# Mutating a minibinder against a Thermogladius AsnC-family protein

The target was a putative AsnC-family transcriptional regulator from Thermogladius, possibly just one domain of it.

Target sequence: MEQNSNSDDKRLIASLIQNTRANISAISKKTGLSPTSIRNRLKRLIDKDMLQFKPLFSARMLGSEAALLRIKGGKREAVMRVLTMCNRVLGVMLVNDNEILAMVYGRDKREIASLVSFVKYIGENVDEVEIHYGRLPSDFMIPLKNDAPNCHTYMNDVNVNSFCGNCLPSLRRNRA

Starting binder sequence: DTEIEVYFEDLDDDDDDEVNRVRVKLILRRPGKKPQTIIQYFNMSDPDDVEFLAEIVERFQRN

Predicted structure:
């Protein structure tokens, strides 16, 4: 027994940070953990939503226009939920228990404006949205979320497909 | 019977003609509903920003 299993998790995570494509054998050599232990720990972390493997794409590919949004009022829990799942959202937080701060991006300001309109729709009685436009470095790497986001899936099938249907058109246009 | 109020604030105090930063506050007022406010920042010396602001105002008037 005697080793701290939390310590073994930290060693596994450090190995993955160095090379997320490493196979189990390579991880075993680096960490000293058995392949069975590695598989079990990875499964547990993934099943508990503590670990995800996501591809990263550059802002050159996805869009480098950006904005910081400050959102006051409305149905904040619903807005937080949607923004957490949206591929155009780099981060979201509830600030001072009364406003949402979100960092978002798009190919141009019109895409960001469309996202703001979507936020107002979901939040319903949103009091204020303040938008501070900016730009990401073109080599900034952005994680895309698996199965995210058909936002309409979580909106009880409301007709918001126009917002999501054109969100990442370059990826959709490459389907076979 | 929706009303849209637009307020402009010139943010630049210097004589730099290449930059004309403007804070734009759009207030949407609908009868029986709370007002909704959008605050944005534009460089009015940039023709793309001028066109974008015109599109935004037009979209609010349609809502």
């Amino acid at each position: 027994m005697e080793q701290n299993s939390n310590s073994d998790d930290k060693r596994l995570i450090a190995s993955l940070i160095q090379n997320t494509r490493a196979n189990i054998s390579a991880i075993s050599k680096k960490t000293g953990l058995s392949p069975t232990s590695i598989r079990n720990r990875l499964k547990r972390l993934i099943d508990k939503d503590m670990l995800q493997f996501k591809p990263l794409f550059s802002a050159r590919m996805l869009g480098s226009e950006a904005a910081l949004l400050r959102i006051k009022g409305g149905k904040r829990e619903a807005v937080m939920r949607v923004l957490t799942m949206c591929n155009r959202v780099l981060g979201v937080m509830l600030v001072n228990d009364n406003e949402i701060l979100a960092m978002v991006y798009g190919r141009d300001k019109r895409e960001i404006a469309s996202l703001v309109s979507f936020v107002k729709y979901i939040g319903e009685n949103v009091d204020e949205v303040e938008i501070h436009y900016g730009r990401l470095p073109s080599d900034f790497m952005i994680p895309l979320k698996n199965d995210a986001p058909n936002c309409h899936t979580y909106m009880n099938d409301v007709n918001v497909n126009s917002f999501c249907g054109n969100c990442l058109p370059s990826l959709r246009r490459n389907r076979a | 019977d929706t009303e849209i109020e637009v307020y402009f604030e010139d943010l630049d105090d210097d004589d730099d003609d290449e930059v004309n930063r403007v804070r734009v506050k759009l207030i949407l007022r609908r009868p029986g509903k709370k007002p909704q406010t959008i605050i944005q920042y534009f460089n009015m010396s940039d023709p793309d920003d001028v066109e974008f602001l015109a599109e935004i105002v037009e979209r609010f008037q349609r809502n």

Every structure and outcome here is a model's prediction, and none has been tested experimentally.

## 1. I39H and F52E

We begin with the starting design as our template. The binder's Ile39, on its third strand, lay against target Glu128 and Glu130 and made backbone hydrogen bonds with Val129 and Ile131. Its helical Phe52 rested on target Lys109 and Arg110.

The I39H/F52E design was predicted to bind worse. It had no reliable placement, perhaps because two hydrophobic side chains had turned polar.

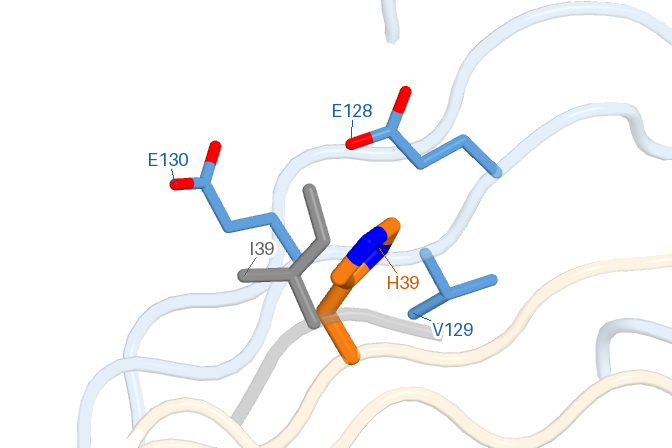
I39H near target Glu128, Val129 and Glu130, with the old side chain gray, the new one orange and target residues blue. These views use one predicted model apiece and draw its polar contacts as dashes; a bond that most other predictions lack is treated as absent in the text.

## 2. K34I and P35Y

Binder loop residues Lys34 and Pro35 only grazed target Asp127. With both mutated, the predicted hold was looser. No convincing complex emerged; losing a positive charge near the aspartate, or proline's stiffness, may have mattered.

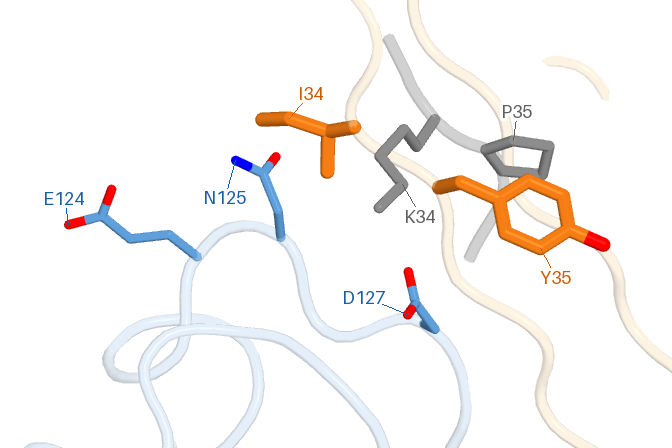
K34I and P35Y, overlaid on the earlier pose, near target Glu124, Asn125 and Asp127.

## 3. T37I

The binder's Thr37 paired its backbone with target Asp127 and Val129 and leaned on Glu128. If tested, T37I was expected to come out ahead, and it became the template.

The contacts were unchanged. Isoleucine kept threonine's strand-friendly branching and may have covered the carbon stem of Glu128 better.

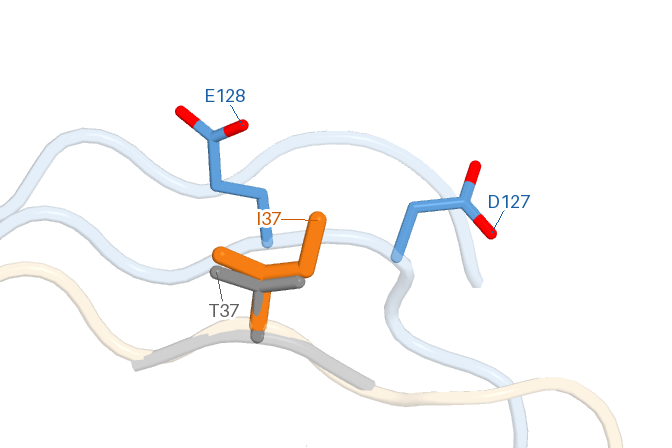
T37I beside target Asp127 and Glu128.

## 4. I39V and F60L

Binder Ile39 sat in the strand pairing, while helical Phe60 brushed target Ala113, Val116, Ser117 and Lys120. These mutations shifted predicted binding unfavorably. The model could not place the design securely, and either smaller side chain might have left a gap.

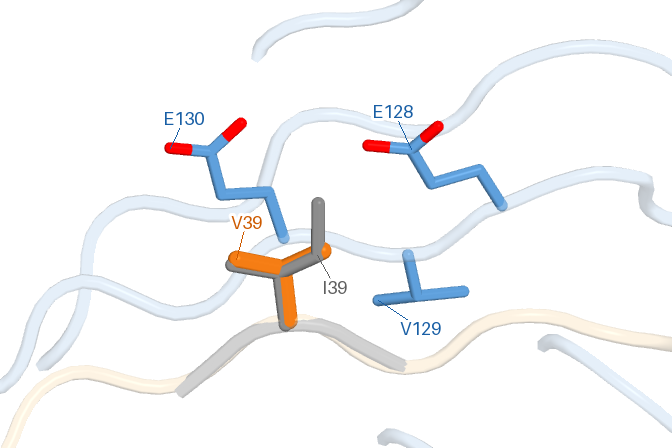
I39V near target Glu128, Val129 and Glu130.

## 5. Q40M and F52I

On the binder's third strand, Gln40 touched target Ile131 and hydrogen-bonded to Tyr133, while Phe52 covered Lys109 and Arg110. The computed outcome was no real change in binding, so the template stayed.

Met40 retained only Ile131, and Ile52 only Lys109. Apparently the hydrogen bond was dispensable in this combination.

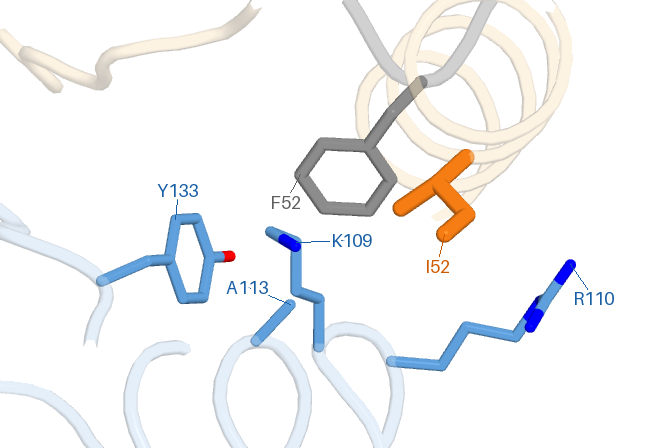
F52I near target Lys109, Arg110, Ala113 and Tyr133.

## 6. E55R

The binder's helical Glu55 lay against target Arg110 in a salt bridge. The E55R design was predicted to bind the target less well. It found no dependable pose, plausibly because two positive charges now faced each other.

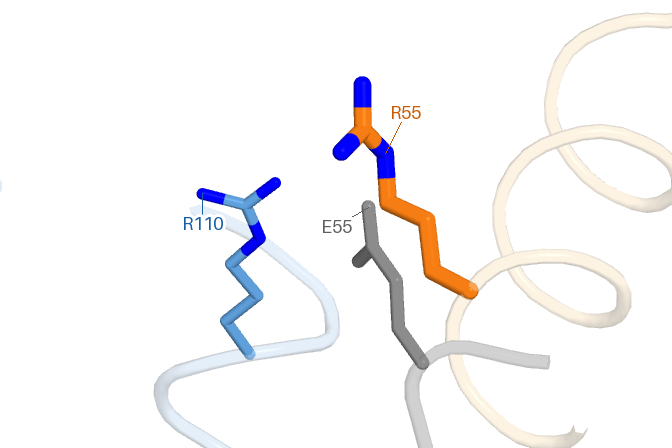
E55R beside target Arg110.

## 7. L28S and R59Y

Leu28, on the binder's second strand, skimmed target Lys120, and helical Arg59 hydrogen-bonded to target Ser114. The modelled hold was neither tighter nor looser, and neither mutation was kept.

Ser28 made no lasting contact. Tyr59 preserved the hydrogen bond and lay across Ala113 and Ser114, while binder Ile38 gained Lys120 and Phe60 gained Ala113. Gains and losses may have cancelled.

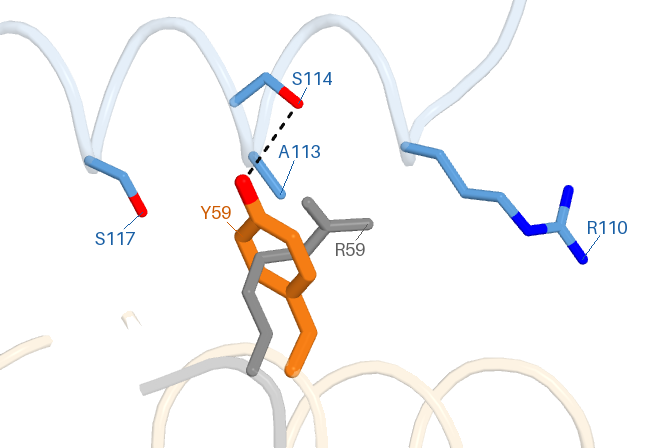
R59Y near target Arg110, Ala113, Ser114 and Ser117.

## 8. Q40E and Y41I

Binder Gln40 met target Ile131 and Tyr133; neighboring Tyr41 hydrogen-bonded to target Glu130 and rested on it and His132. This design was expected to fall far behind the template. Its placement was uncertain, and either the new charge or the missing ring could have been responsible.

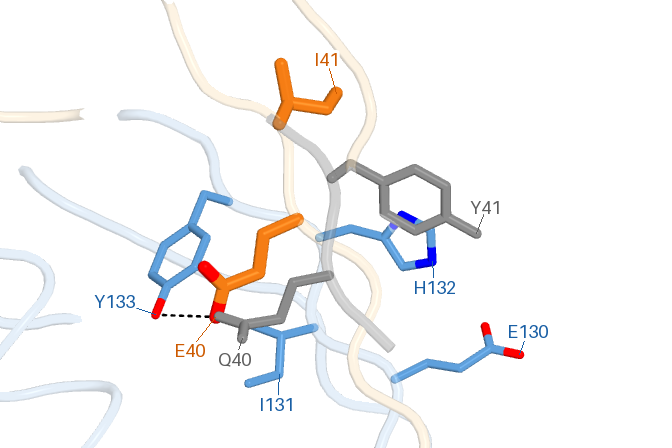
Q40E and Y41I near target Glu130, Ile131, His132 and Tyr133.

## 9. Q36L and Q40R

On the binder's third strand, Gln36 hydrogen-bonded to the backbone of target Glu124 and Val126, and Gln40 to Tyr133. Together the mutations shifted predicted binding sharply for the worse.

No trustworthy pose remained. Leucine's side chain could not make those bonds, and arginine may have put a charge too near the target's hydrophobic Ile131.

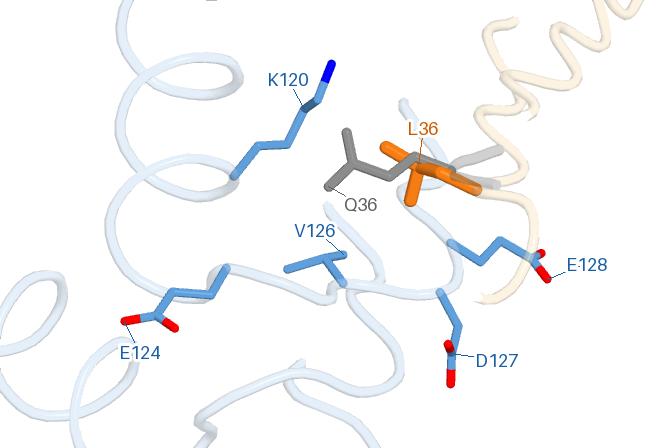
Q36L near target Lys120, Glu124, Val126, Asp127 and Glu128.

## 10. F42L and N63Q

The binder's Phe42, on the third strand, had no persistent target contact, and its terminal Asn63 just reached target Ser117. The predicted outcome was a large gain in binding, and both mutations entered the template.

Leu42 nestled against target Lys109 and Tyr133, Gln63 hydrogen-bonded to Ser117 and Lys120, and binder Phe52 picked up Ala113 and Tyr133. Leucine may have allowed closer seating while glutamine added reach, but we cannot divide the credit.

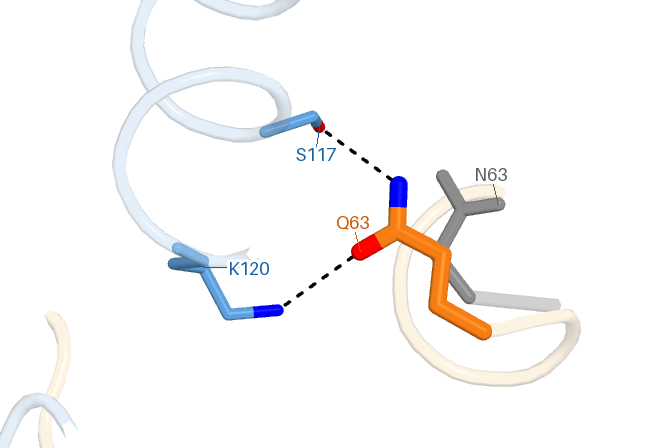
N63Q beside target Ser117 and Lys120.

## 11. Q36K and R59L

Binder Gln36 now bonded to the backbone of target Val126, and Arg59 to Ser114 and the Arg110 backbone. The Q36K/R59L design was predicted to bind far worse.

Lys36 switched to the Glu124 backbone, Leu59 traded its position's hydrogen bonds for contact with Ala113, and binder Phe60 gained Ser117. Repulsion between Lys36 and target Lys120 was one possible cause.

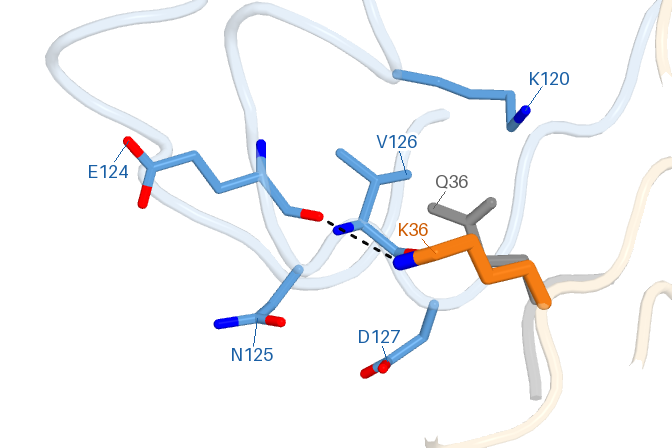
Q36K near target Lys120, Glu124, Asn125, Val126 and Asp127.

## 12. I38L and E55Q

Ile38, on the binder's third strand, pressed against target Lys120 and Val129, while Glu55 paired with Arg110. The predicted hold became much looser.

Leu38 exchanged Lys120 for Ile131, and Gln55 managed only a hydrogen bond to Arg110. Binder Ile56 lost Ala113 and Gln63 lost Ser117, suggesting that the altered shape, the missing charge or both had unsettled the helix.

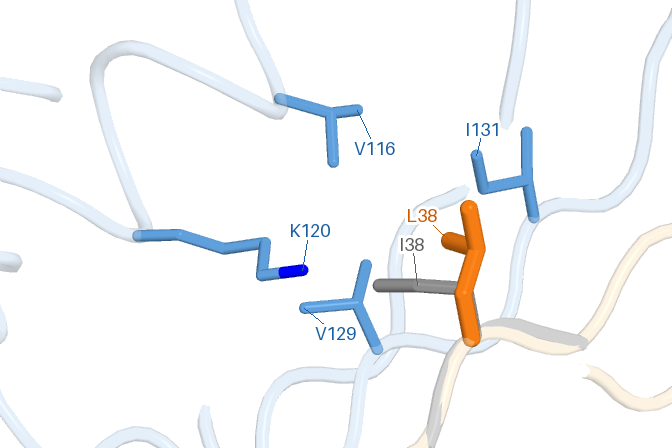
I38L among target Val116, Lys120, Val129 and Ile131.

## 13. Q40E

Binder Gln40 rested on target Tyr133 and hydrogen-bonded to it. Tested alone, Q40E was expected to trail the template by a wide margin.

Glu40 kept both interactions and touched Ile131, but binder Ile38 lost Val129, and Leu42 and Phe52 lost Tyr133. With the shape nearly unchanged, the cost of partly burying a charge seemed the likely reason.

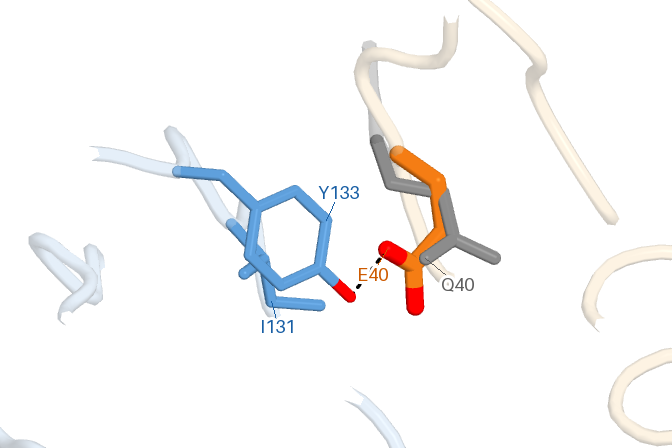
Q40E beside target Ile131 and Tyr133.

## 14. Q40K

Here the binder's Gln40, still against target Tyr133, became lysine. That shifted predicted binding very unfavorably. The complex could not be modelled with confidence, suggesting that this site disliked charge of either sign.

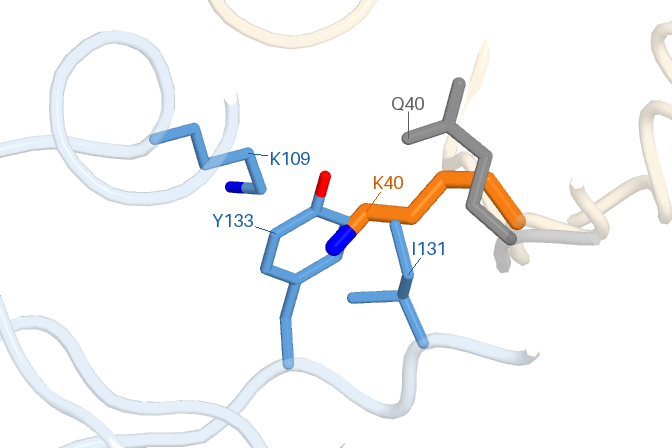
Q40K, overlaid on the earlier pose, near target Lys109, Ile131 and Tyr133.

## 15. Q40E and Y41F

Binder Gln40 bonded to target Tyr133, and Tyr41 bonded to Glu130 while covering it and His132. The computed outcome was a large loss of binding.

Glu40 again touched Ile131 and bonded to Tyr133; Phe41 kept the packing without the hydrogen bond. Binder Ile56, Arg59 and Gln63 lost contacts with Ala113, Ser114 and Ser117, respectively. Since Q40E alone had fared so poorly, we learned little about Y41F.

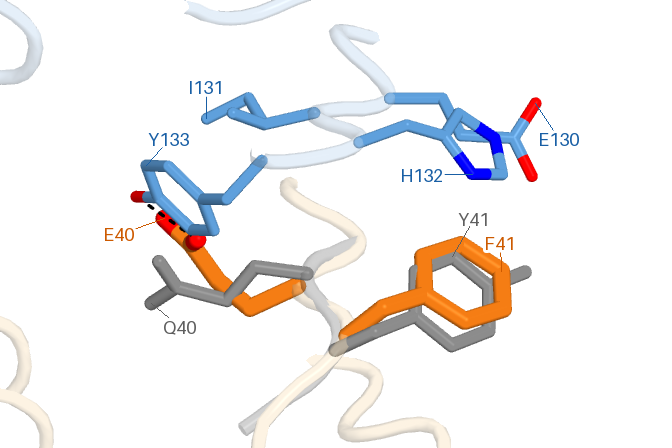
Q40E and Y41F near target Glu130, Ile131, His132 and Tyr133.

## 16. Q36S and I37W

Binder Gln36 bonded to the target's Val126 backbone, and Ile37 paired with Asp127 and Val129 while touching Glu128. This design was predicted to bind more weakly than the template.

Both positions kept their contacts, Ser36 added a bond to Lys120, and binder Phe60 gained Ser117. However, binder Ile38 lost Val129 and Gln63 lost Lys120. Bulky tryptophan or short serine may have nudged the strand.

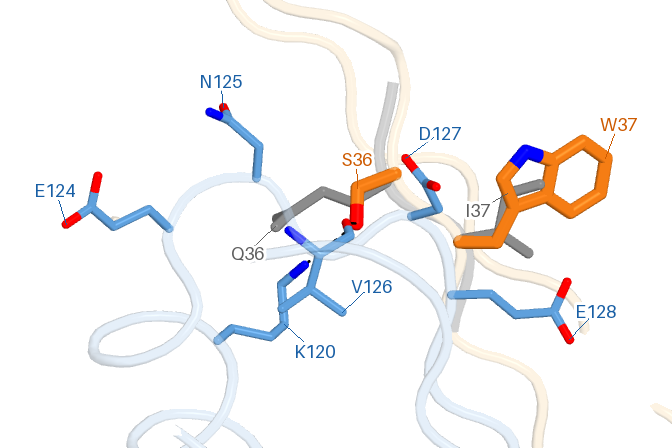
Q36S and I37W near target Lys120 and Glu124 through Glu128.

## 17. I4V and R59M

Ile4, on the binder's first strand, had no regular target contact; Arg59 bonded to target Ser114 and the Arg110 backbone. The predicted hold was tighter, and this design became the template.

Val4 stayed clear of the target, while Met59 lay on Ala113. Flexible, nonpolar methionine may have suited that patch, but leucine had made the same contact in a much poorer design, and I4V could have contributed through the fold.

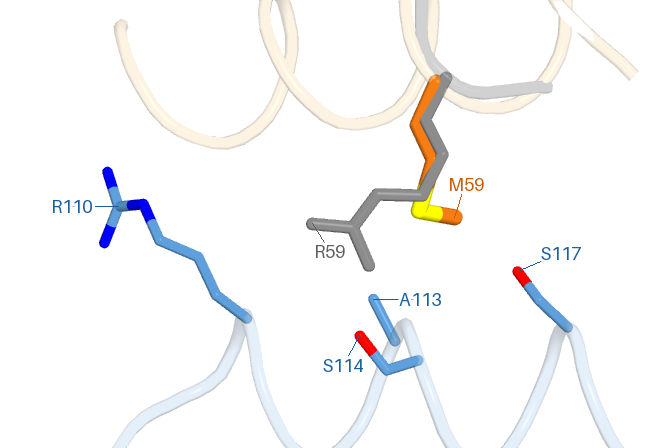
R59M near target Arg110, Ala113, Ser114 and Ser117.

## 18. K33M and I38M

The binder's loop residue Lys33 grazed target Asn125, and Ile38 pressed on Lys120 and Val129. This design was expected to finish behind the template.

Met33 still grazed Asn125, but Met38 only brushed Val116, Lys120, Val129 and Ile131. Binder Ile56 lost Ala113 and Gln63 lost Lys120. Unbranched methionine perhaps filled the site less firmly, though K33M was not tested separately.

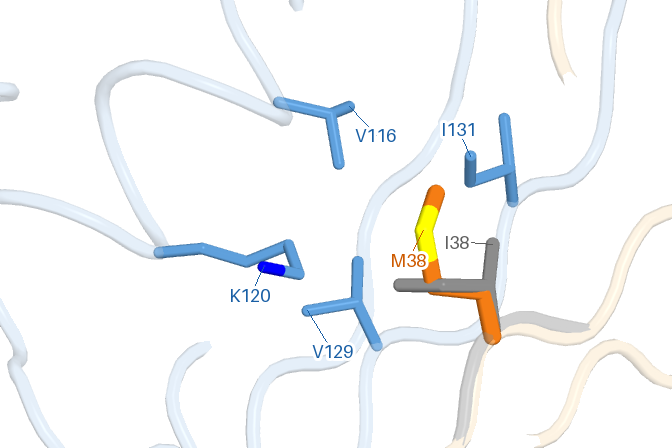
I38M among target Val116, Lys120, Val129 and Ile131.

## What the predictions favored

The best was design 17, carrying I4V, T37I, F42L, R59M and N63Q. It had a confidently modelled interface and far better predicted binding than the start.

Final binder sequence: DTEVEVYFEDLDDDDDDEVNRVRVKLILRRPGKKPQIIIQYLNMSDPDDVEFLAEIVEMFQRQ

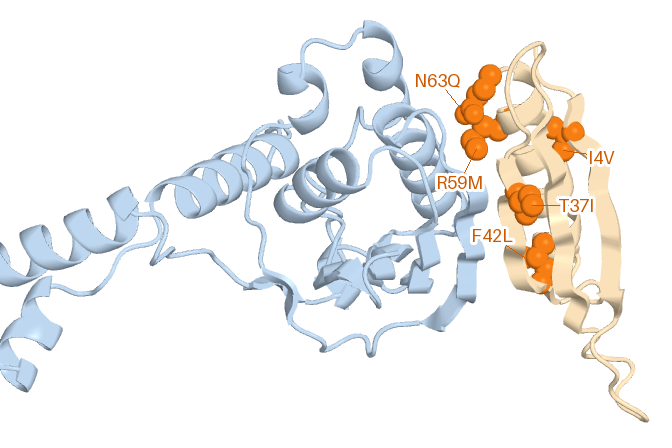
The final complex, with the target pale blue, the binder pale orange and side chains that differ from the start as orange spheres.

The predictions favored a binder strand paired with the target's Asp127 to Ile131, with branched, hydrophobic isoleucines at binder positions 37 to 39. Around them, the preferred design had Gln36 bonding to the target's loop backbone, uncharged Gln40 and nonpolar Leu42 at Tyr133, and aromatic Tyr41 over Glu130 and His132.

On the binder's helix, Asp49 and Glu55 supplied negative charges for target Lys109 and Arg110. Hydrophobic Phe52, Ile56 and Met59 covered Ala113, Phe60 met Lys120, and the polar Gln63 just beyond reached Ser117 and Lys120.

The clearest things to avoid were a charge at binder position 40 and a positive charge at 55. Replacing Gln36, Ile38, Ile39 or Tyr41 also went with weaker predicted binding, although always alongside a second mutation.